Editing a nanobody against a RidA family protein

The target was a RidA family protein, with this sequence: MPVTRFSPDGLQPHTPYEHVAVATGSRHIHVSGQIARLADGSPVAPGDLTGQVAQALRNTGRALAGADASFEDVVRLTFYVTNWSPEKIGPFMAGIESVVEELGLPWPLPPASLIGVDHLFEPDVLVELEATAISE

The starting nanobody, numbered sequentially rather than by an antibody scheme: EVQLVESGGGLVQAGESLRLSCAASGSNLYIFLMGWYRQPPGKQREGVAAIDSVGRTEYAESVKGRFAISKANAKNTVYLQMNSLRPEDTAVYYCKVGNFLGEYWGQGTQVTVSS

Structure prediction before any mutation:
Amino acid sequence: MPVTRFSPDGLQPHTPYEHVAVATGSRHIHVSGQIARLADGSPVAPGDLTGQVAQALRNTGRALAGADASFEDVVRLTFYVTNWSPEKIGPFMAGIESVVEELGLPWPLPPASLIGVDHLFEPDVLVELEATAISE
Amino acid sequence: EVQLVESGGGLVQAGESLRLSCAASGSNLYIFLMGWYRQPPGKQREGVAAIDSVGRTEYAESVKGRFAISKANAKNTVYLQMNSLRPEDTAVYYCKVGNFLGEYWGQGTQVTVSS
Repeated sequence: MPVTRFSPDGLQPHTPYEHVAVATGSRHIHVSGQIARLADGSPVAPGDLTGQVAQALRNTGRALAGADASFEDVVRLTFYVTNWSPEKIGPFMAGIESVVEELGLPWPLPPASLIGVDHLFEPDVLVELEATAISE
Repeated sequence: EVQLVESGGGLVQAGESLRLSCAASGSNLYIFLMGWYRQPPGKQREGVAAIDSVGRTEYAESVKGRFAISKANAKNTVYLQMNSLRPEDTAVYYCKVGNFLGEYWGQGTQVTVSS
């Protein structure tokens, strides 16, 4: 069964994500926090939030593919961003938008949160992405 | 907190073209949906065209093939190229933008198409 996404009346309209995702299926897929690092551990886009968001999404797509899933199966995205402030919304969203076609991201996105934190595991990491998916 | 300035309306003959523009300004501005609506004389406002932040477009059936929506992200500006205009396209045209804080509407610009 495909994931059904919608935003009911009474919640903030015109958001770049849907407020609700409903899915049925026996496979519950949890993707560990992804950061902007290649498989060999080398960093991607140091100091560049836009580039790091894009790479975290690419890494998430690779993890999903490893479970025979795609972003169409995703029911939840959670972004942790270091030292969040409102002026970062543009660079942050640009990172996502840059990979929508490449990765086949649902648009609007699945239900999503952005949570500001002081720091992540490594000092150079600006963003970490967790994802949950459900499939048949 | 978002201000919209529309321009480009006017009086034209049937078959001619006009280009509307709408520039958005404000602090911490991120706009994920922009569009054009119109209100013909004596009728309710209706959707004309929309473009999202990734460039996907939608059009009312009555304008497909004649109107084109586009945007200039660096200027937070949306355009409506209106070709092959007909008298029934006569209306006040409003831009609308959506961001995390809500919906914002422009003041409207008059387009009049004479036969």

All structures and binding effects described here came from computation, and none was measured.

The first mutant, p.Tyr30Ile, was predicted to bind far worse than the starting design. Tyr30, in the binder's CDR1, had rested against the target's helical residues Ile89, Met93 and Glu97 and made a hydrogen bond to Glu97. With isoleucine there, the nanobody could not be placed reliably on the target. Isoleucine is hydrophobic, but it has neither tyrosine's reach nor its hydroxyl, and either loss could have mattered. The starting design remained the current lead.

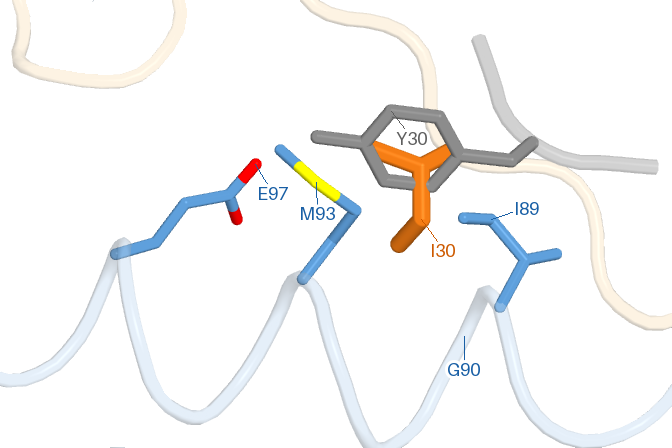
Close-up of p.Tyr30Ile with target residues Ile89, Gly90, Met93 and Glu97, showing the old side chain in gray, the new one in orange and the target's residues in blue. The close-ups each come from a single predicted structure, whose polar contacts are dashed; the discussion ignores those that don't recur across predictions.

The pair p.Asp52Asn + p.Phe100Glu gave a predicted loss and was dropped. Asp52 in CDR2 had only grazed the target's Trp107, while Phe100 in CDR3 had lain against the target's Pro16 and Ile89 and hydrogen-bonded to its Gln12 through the backbone. The mutant's binding position was uncertain. Putting a carboxylate where a ring had covered nonpolar side chains seemed the likelier cause, although the two edits were not tested separately.

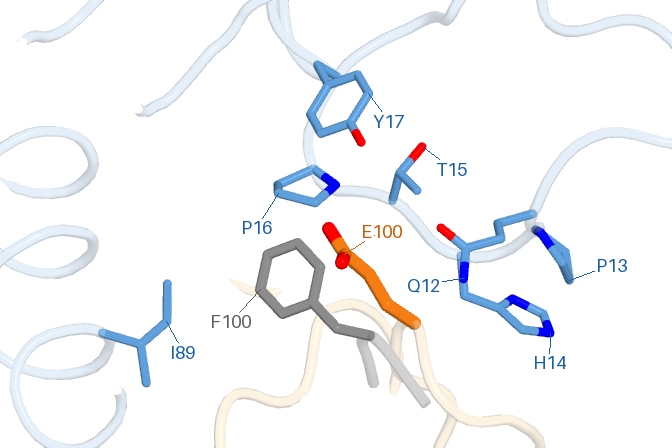
Close-up of p.Phe100Glu with the target's Gln12 to Tyr17 stretch and Ile89.

With p.Gly98Ala, the nanobody was predicted to bind better. Gly98 in CDR3 had made no consistent contact with the target, and alanine added just a light touch on the target's His14. Such a small contact hardly explained the result. Alanine also allows fewer backbone conformations than glycine, so it may have steadied CDR3. This mutant became the current lead.

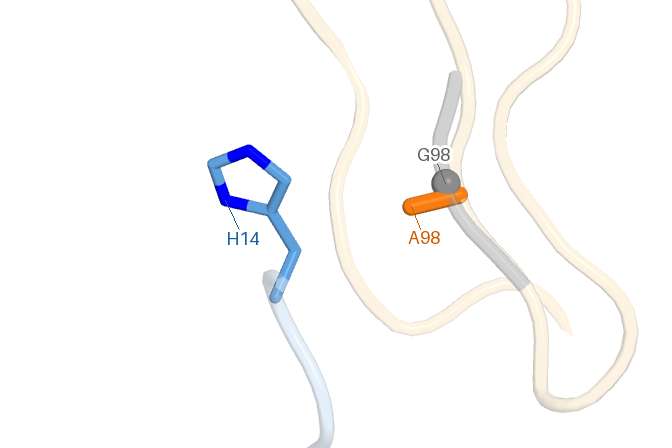
Close-up of p.Gly98Ala with the target's His14.

Combining p.Asn28Val + p.Tyr30Glu produced a large predicted loss against the current lead. In CDR1, Asn28 had sat against the target's Pro86, and Tyr30 had held its place along the helix. After the edits, no dependable binding arrangement emerged. Glutamate at position 30 removed the ring and would have brought a negative charge near the target's Glu97, a plausible source of trouble, though the valine's share was unknown. Neither edit was kept.

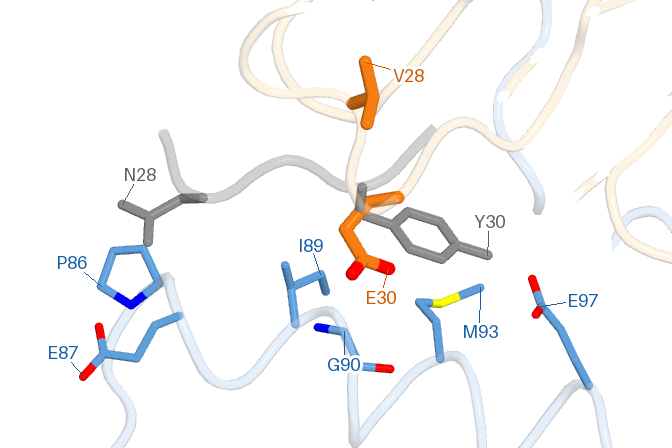
Close-up of p.Asn28Val + p.Tyr30Glu with target residues including Pro86, Ile89, Met93 and Glu97.

The mutant p.Asn28Trp + p.Phe32Tyr was predicted to bind about as well as the current lead. Tryptophan at position 28 gave up the contact with the target's Pro86 and found no lasting replacement. Tyr32, also in CDR1, kept phenylalanine's contacts with the target loop at His14, Thr15 and Pro16 and added a hydrogen bond to Gln12. The edits may have offset each other, or both may have mattered little. The extra hydrogen bond brought no net benefit in this pairing, and the current lead stood.

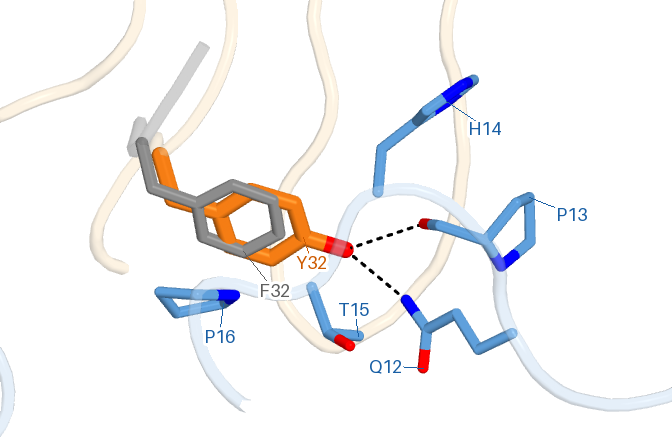
Close-up of p.Phe32Tyr with target residues Gln12, Pro13, His14, Thr15 and Pro16.

On its own, p.Asp52Ser was predicted to be harmless but no help. Serine brushed the target's Trp107 as lightly as aspartate had, so the negative charge at this CDR2 position appeared dispensable. That fitted the suspicion that p.Phe100Glu had caused the earlier loss, without proving it, since asparagine had been the replacement then. Asp52 was retained.

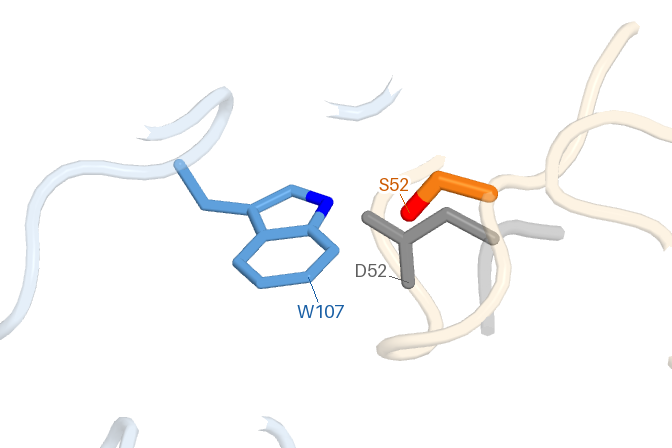
Close-up of p.Asp52Ser with the target's Trp107.

For p.Tyr30Arg, the prediction was much worse binding. Arginine is long and could in principle form a salt bridge with the target's Glu97, yet the model no longer settled on a convincing complex. A flexible, charged side chain was probably a poor substitute for a ring lying over the target's Ile89 and Met93. The current lead kept its tyrosine.

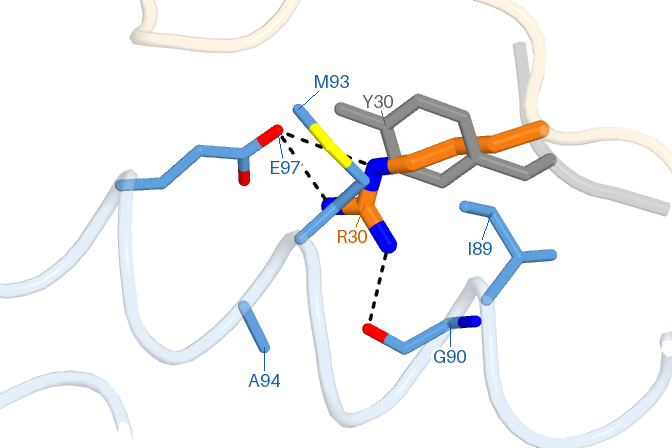
Close-up of p.Tyr30Arg with target residues Ile89, Gly90, Met93, Ala94 and Glu97.

The edit p.Tyr30Leu was predicted to be very harmful and was discarded. Leucine should in principle suit the target's Ile89 and Met93, but it offers no flat aromatic face and cannot donate a side-chain hydrogen bond to Glu97. The nanobody's placement again became uncertain. Together with the isoleucine result, this suggested that hydrophobicity alone was not enough at this position.

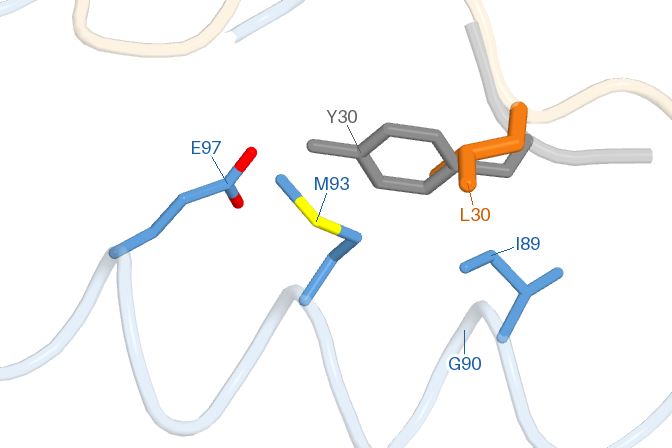
Close-up of p.Tyr30Leu with target residues Ile89, Gly90, Met93 and Glu97.

A predicted loss followed from p.Phe32Val + p.Gly102Arg. Val32 still touched the target's His14, Thr15 and Pro16, although a valine has less surface to offer than a ring. In CDR3, Gly102 had skimmed the target's Gln12, whereas arginine made no stable contact. The binder's unedited Asn99 also lost its backbone hydrogen bond to Gln12. Thinner packing at position 32, a CDR3 disturbed by the loss of a glycine, or both could have been responsible. The current lead was unchanged.

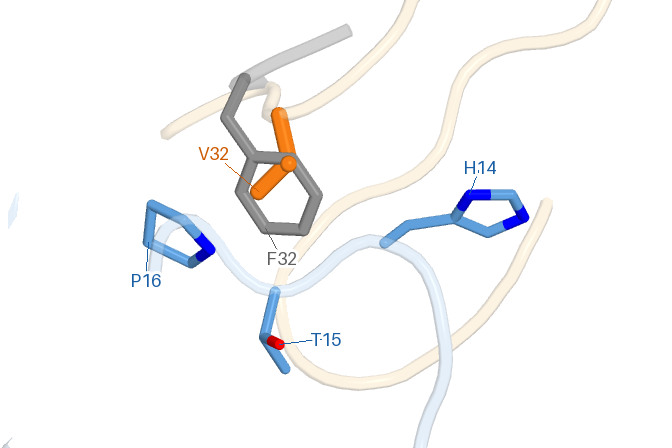
Close-up of p.Phe32Val with target residues His14, Thr15 and Pro16.

The edit p.Glu103Asp left predicted binding about the same. Glu103 in CDR3 had leaned on the target's His14 and hydrogen-bonded to it, while aspartate, one carbon shorter, held no regular contact with the target. The interaction therefore seemed to contribute little, as is common for polar contacts that compete with water. The edit was not carried forward.

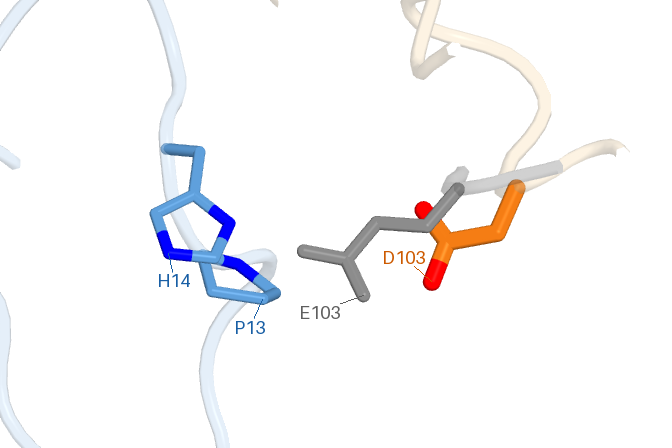
Close-up of p.Glu103Asp with the target's Pro13 and His14.

The mutant p.Tyr30Ser was predicted to bind far worse, and it was set aside. Serine kept a hydroxyl, but on a side chain probably too short to reach the target's Glu97 in the same way or to cover Ile89 and Met93. No trustworthy binding position was found. Branched, charged and small polar replacements had all fared badly, which suggested that the site needed tyrosine's long aromatic shape, perhaps together with the hydroxyl at its tip.

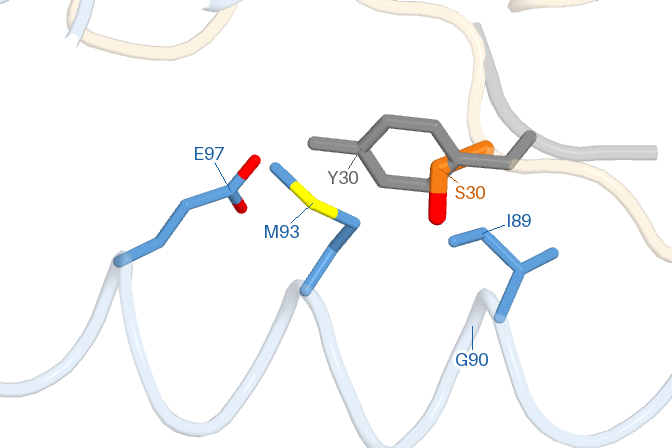
Close-up of p.Tyr30Ser with target residues Ile89, Gly90, Met93 and Glu97.

In CDR2, p.Ser53Ile was predicted to be harmful. Ser53 had formed a hydrogen bond to the target's Glu97, the same residue that the binder's Tyr30 engaged, and with isoleucine the modelled complex became unreliable. The edit removed a hydrogen bond donor and put a bulkier nonpolar group beside a carboxylate, so lost bonding and crowding were both reasonable explanations. Ser53 stayed in the current lead.

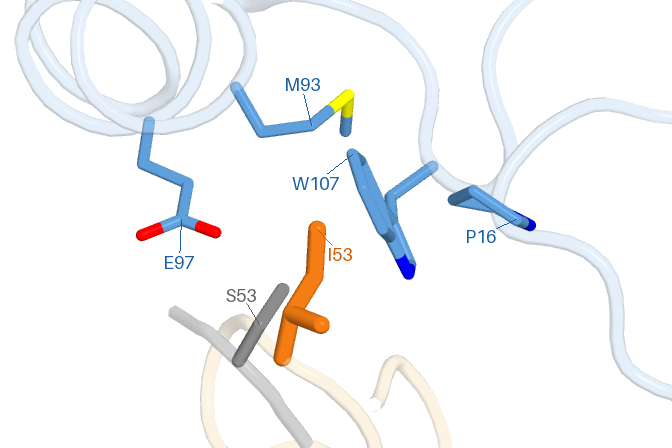
Close-up of p.Ser53Ile with target residues Pro16, Met93, Glu97 and Trp107.

Together, p.Asn28Ser + p.Glu103Gly made no real difference to predicted binding. Neither new residue stayed in touch with the target, so the binder gave up both Asn28's contact with Pro86 and Glu103's contacts with His14. Each had also been lost in an earlier mutant without a net cost, which strengthened the inference that both were peripheral. The current lead stayed as it was.

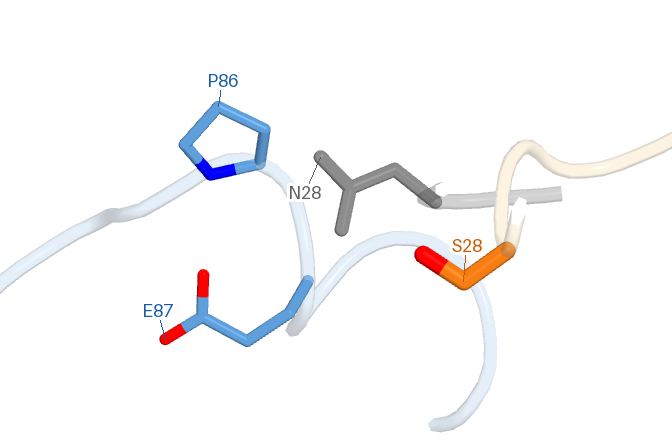
Close-up of p.Asn28Ser with the target's Pro86 and Glu87.

The CDR1 edit p.Leu33Tyr brought a predicted gain. In the current lead, Leu33 had lain against the target's His14, and tyrosine did the same without picking up another partner. An aromatic ring may have fitted the histidine's flat imidazole better than leucine's branched end did, but the contacts alone did not show why it helped. This mutant became the current lead, carrying Tyr33 along with Ala98.

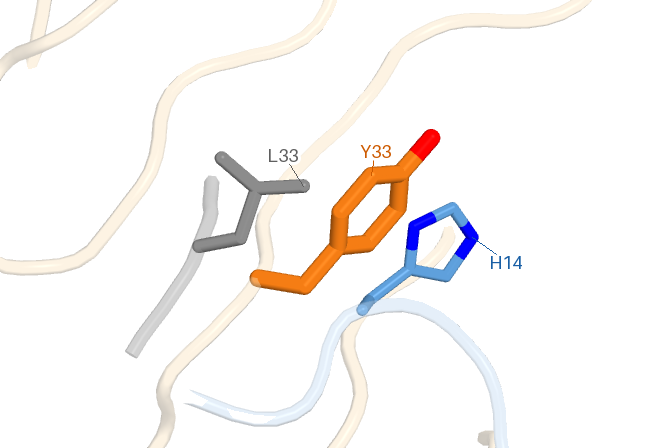
Close-up of p.Leu33Tyr with the target's His14.

The combination p.Ile31Phe + p.Val54Ile was predicted to bind better than the current lead. Position 31 in CDR1 had no persistent target contact as either residue. In CDR2, Val54 had met the target's Glu97 and Trp107, and the slightly larger isoleucine also reached Val100, a contact seen in the starting design but absent from the current lead. The binder's Tyr30 additionally came to rest against the target's Gly90. Fuller nonpolar packing at position 54 may have helped, and Phe31 may have adjusted the shape of CDR1, but neither could be credited alone. Both were kept.

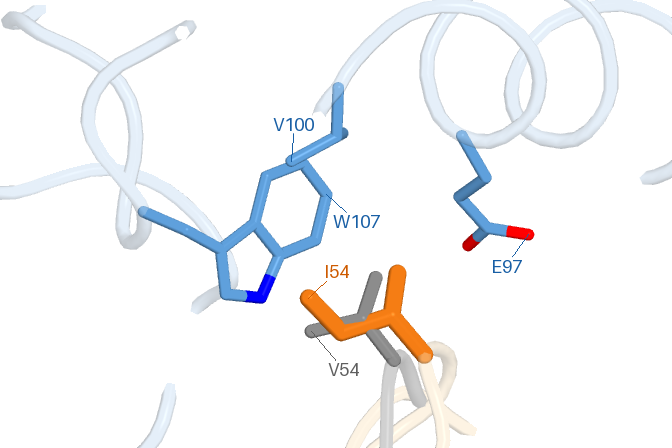
Close-up of p.Val54Ile with target residues Glu97, Val100 and Trp107.

The best design overall thus carried p.Ile31Phe + p.Leu33Tyr + p.Val54Ile + p.Gly98Ala. It was predicted to bind far better than the starting nanobody, with moderate confidence in the modelled interface.

Its sequence was: EVQLVESGGGLVQAGESLRLSCAASGSNLYFFYMGWYRQPPGKQREGVAAIDSIGRTEYAESVKGRFAISKANAKNTVYLQMNSLRPEDTAVYYCKVANFLGEYWGQGTQVTVSS

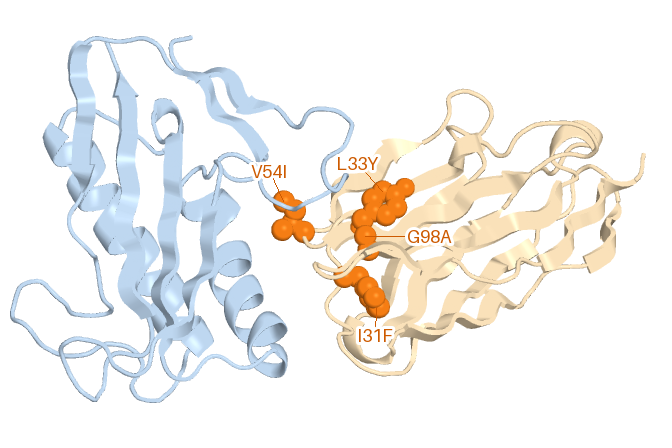
The whole final complex, with the target in pale blue, the binder in pale orange and the side chains that differ from the start as orange spheres.

Against this target, the predictions favored above all a tyrosine at binder position 30, lying along the target's Ile89, Gly90 and Met93 and hydrogen-bonding to Glu97. They also favored the small, polar Ser53 as another partner for Glu97. Beside it, a branched hydrophobic residue at position 54 met the target's Val100 and Trp107, with isoleucine adopted alongside Phe31.

Around the target's Gln12 to Tyr17 loop, the predictions leaned toward aromatic binder residues: phenylalanine or tyrosine at 32 over His14, Thr15 and Pro16, tyrosine at 33 against His14, and Phe100, which in the final model bridged Pro16 and Tyr17 to the helix at Ile89 and Met93. Alanine was preferred to glycine at binder position 98, and the backbone of the binder's Asn99 held the target's Gln12.

Binder positions 28, 52 and 103 looked more forgiving, though no mutant that changed them gave a predicted gain. The predictions argued against aliphatic, charged or small replacements for Tyr30 and against a bulky nonpolar residue at 53. Less firmly, because the evidence came from paired edits, they also argued against an acidic residue at 100 and against shrinking Phe32 while putting arginine at 102.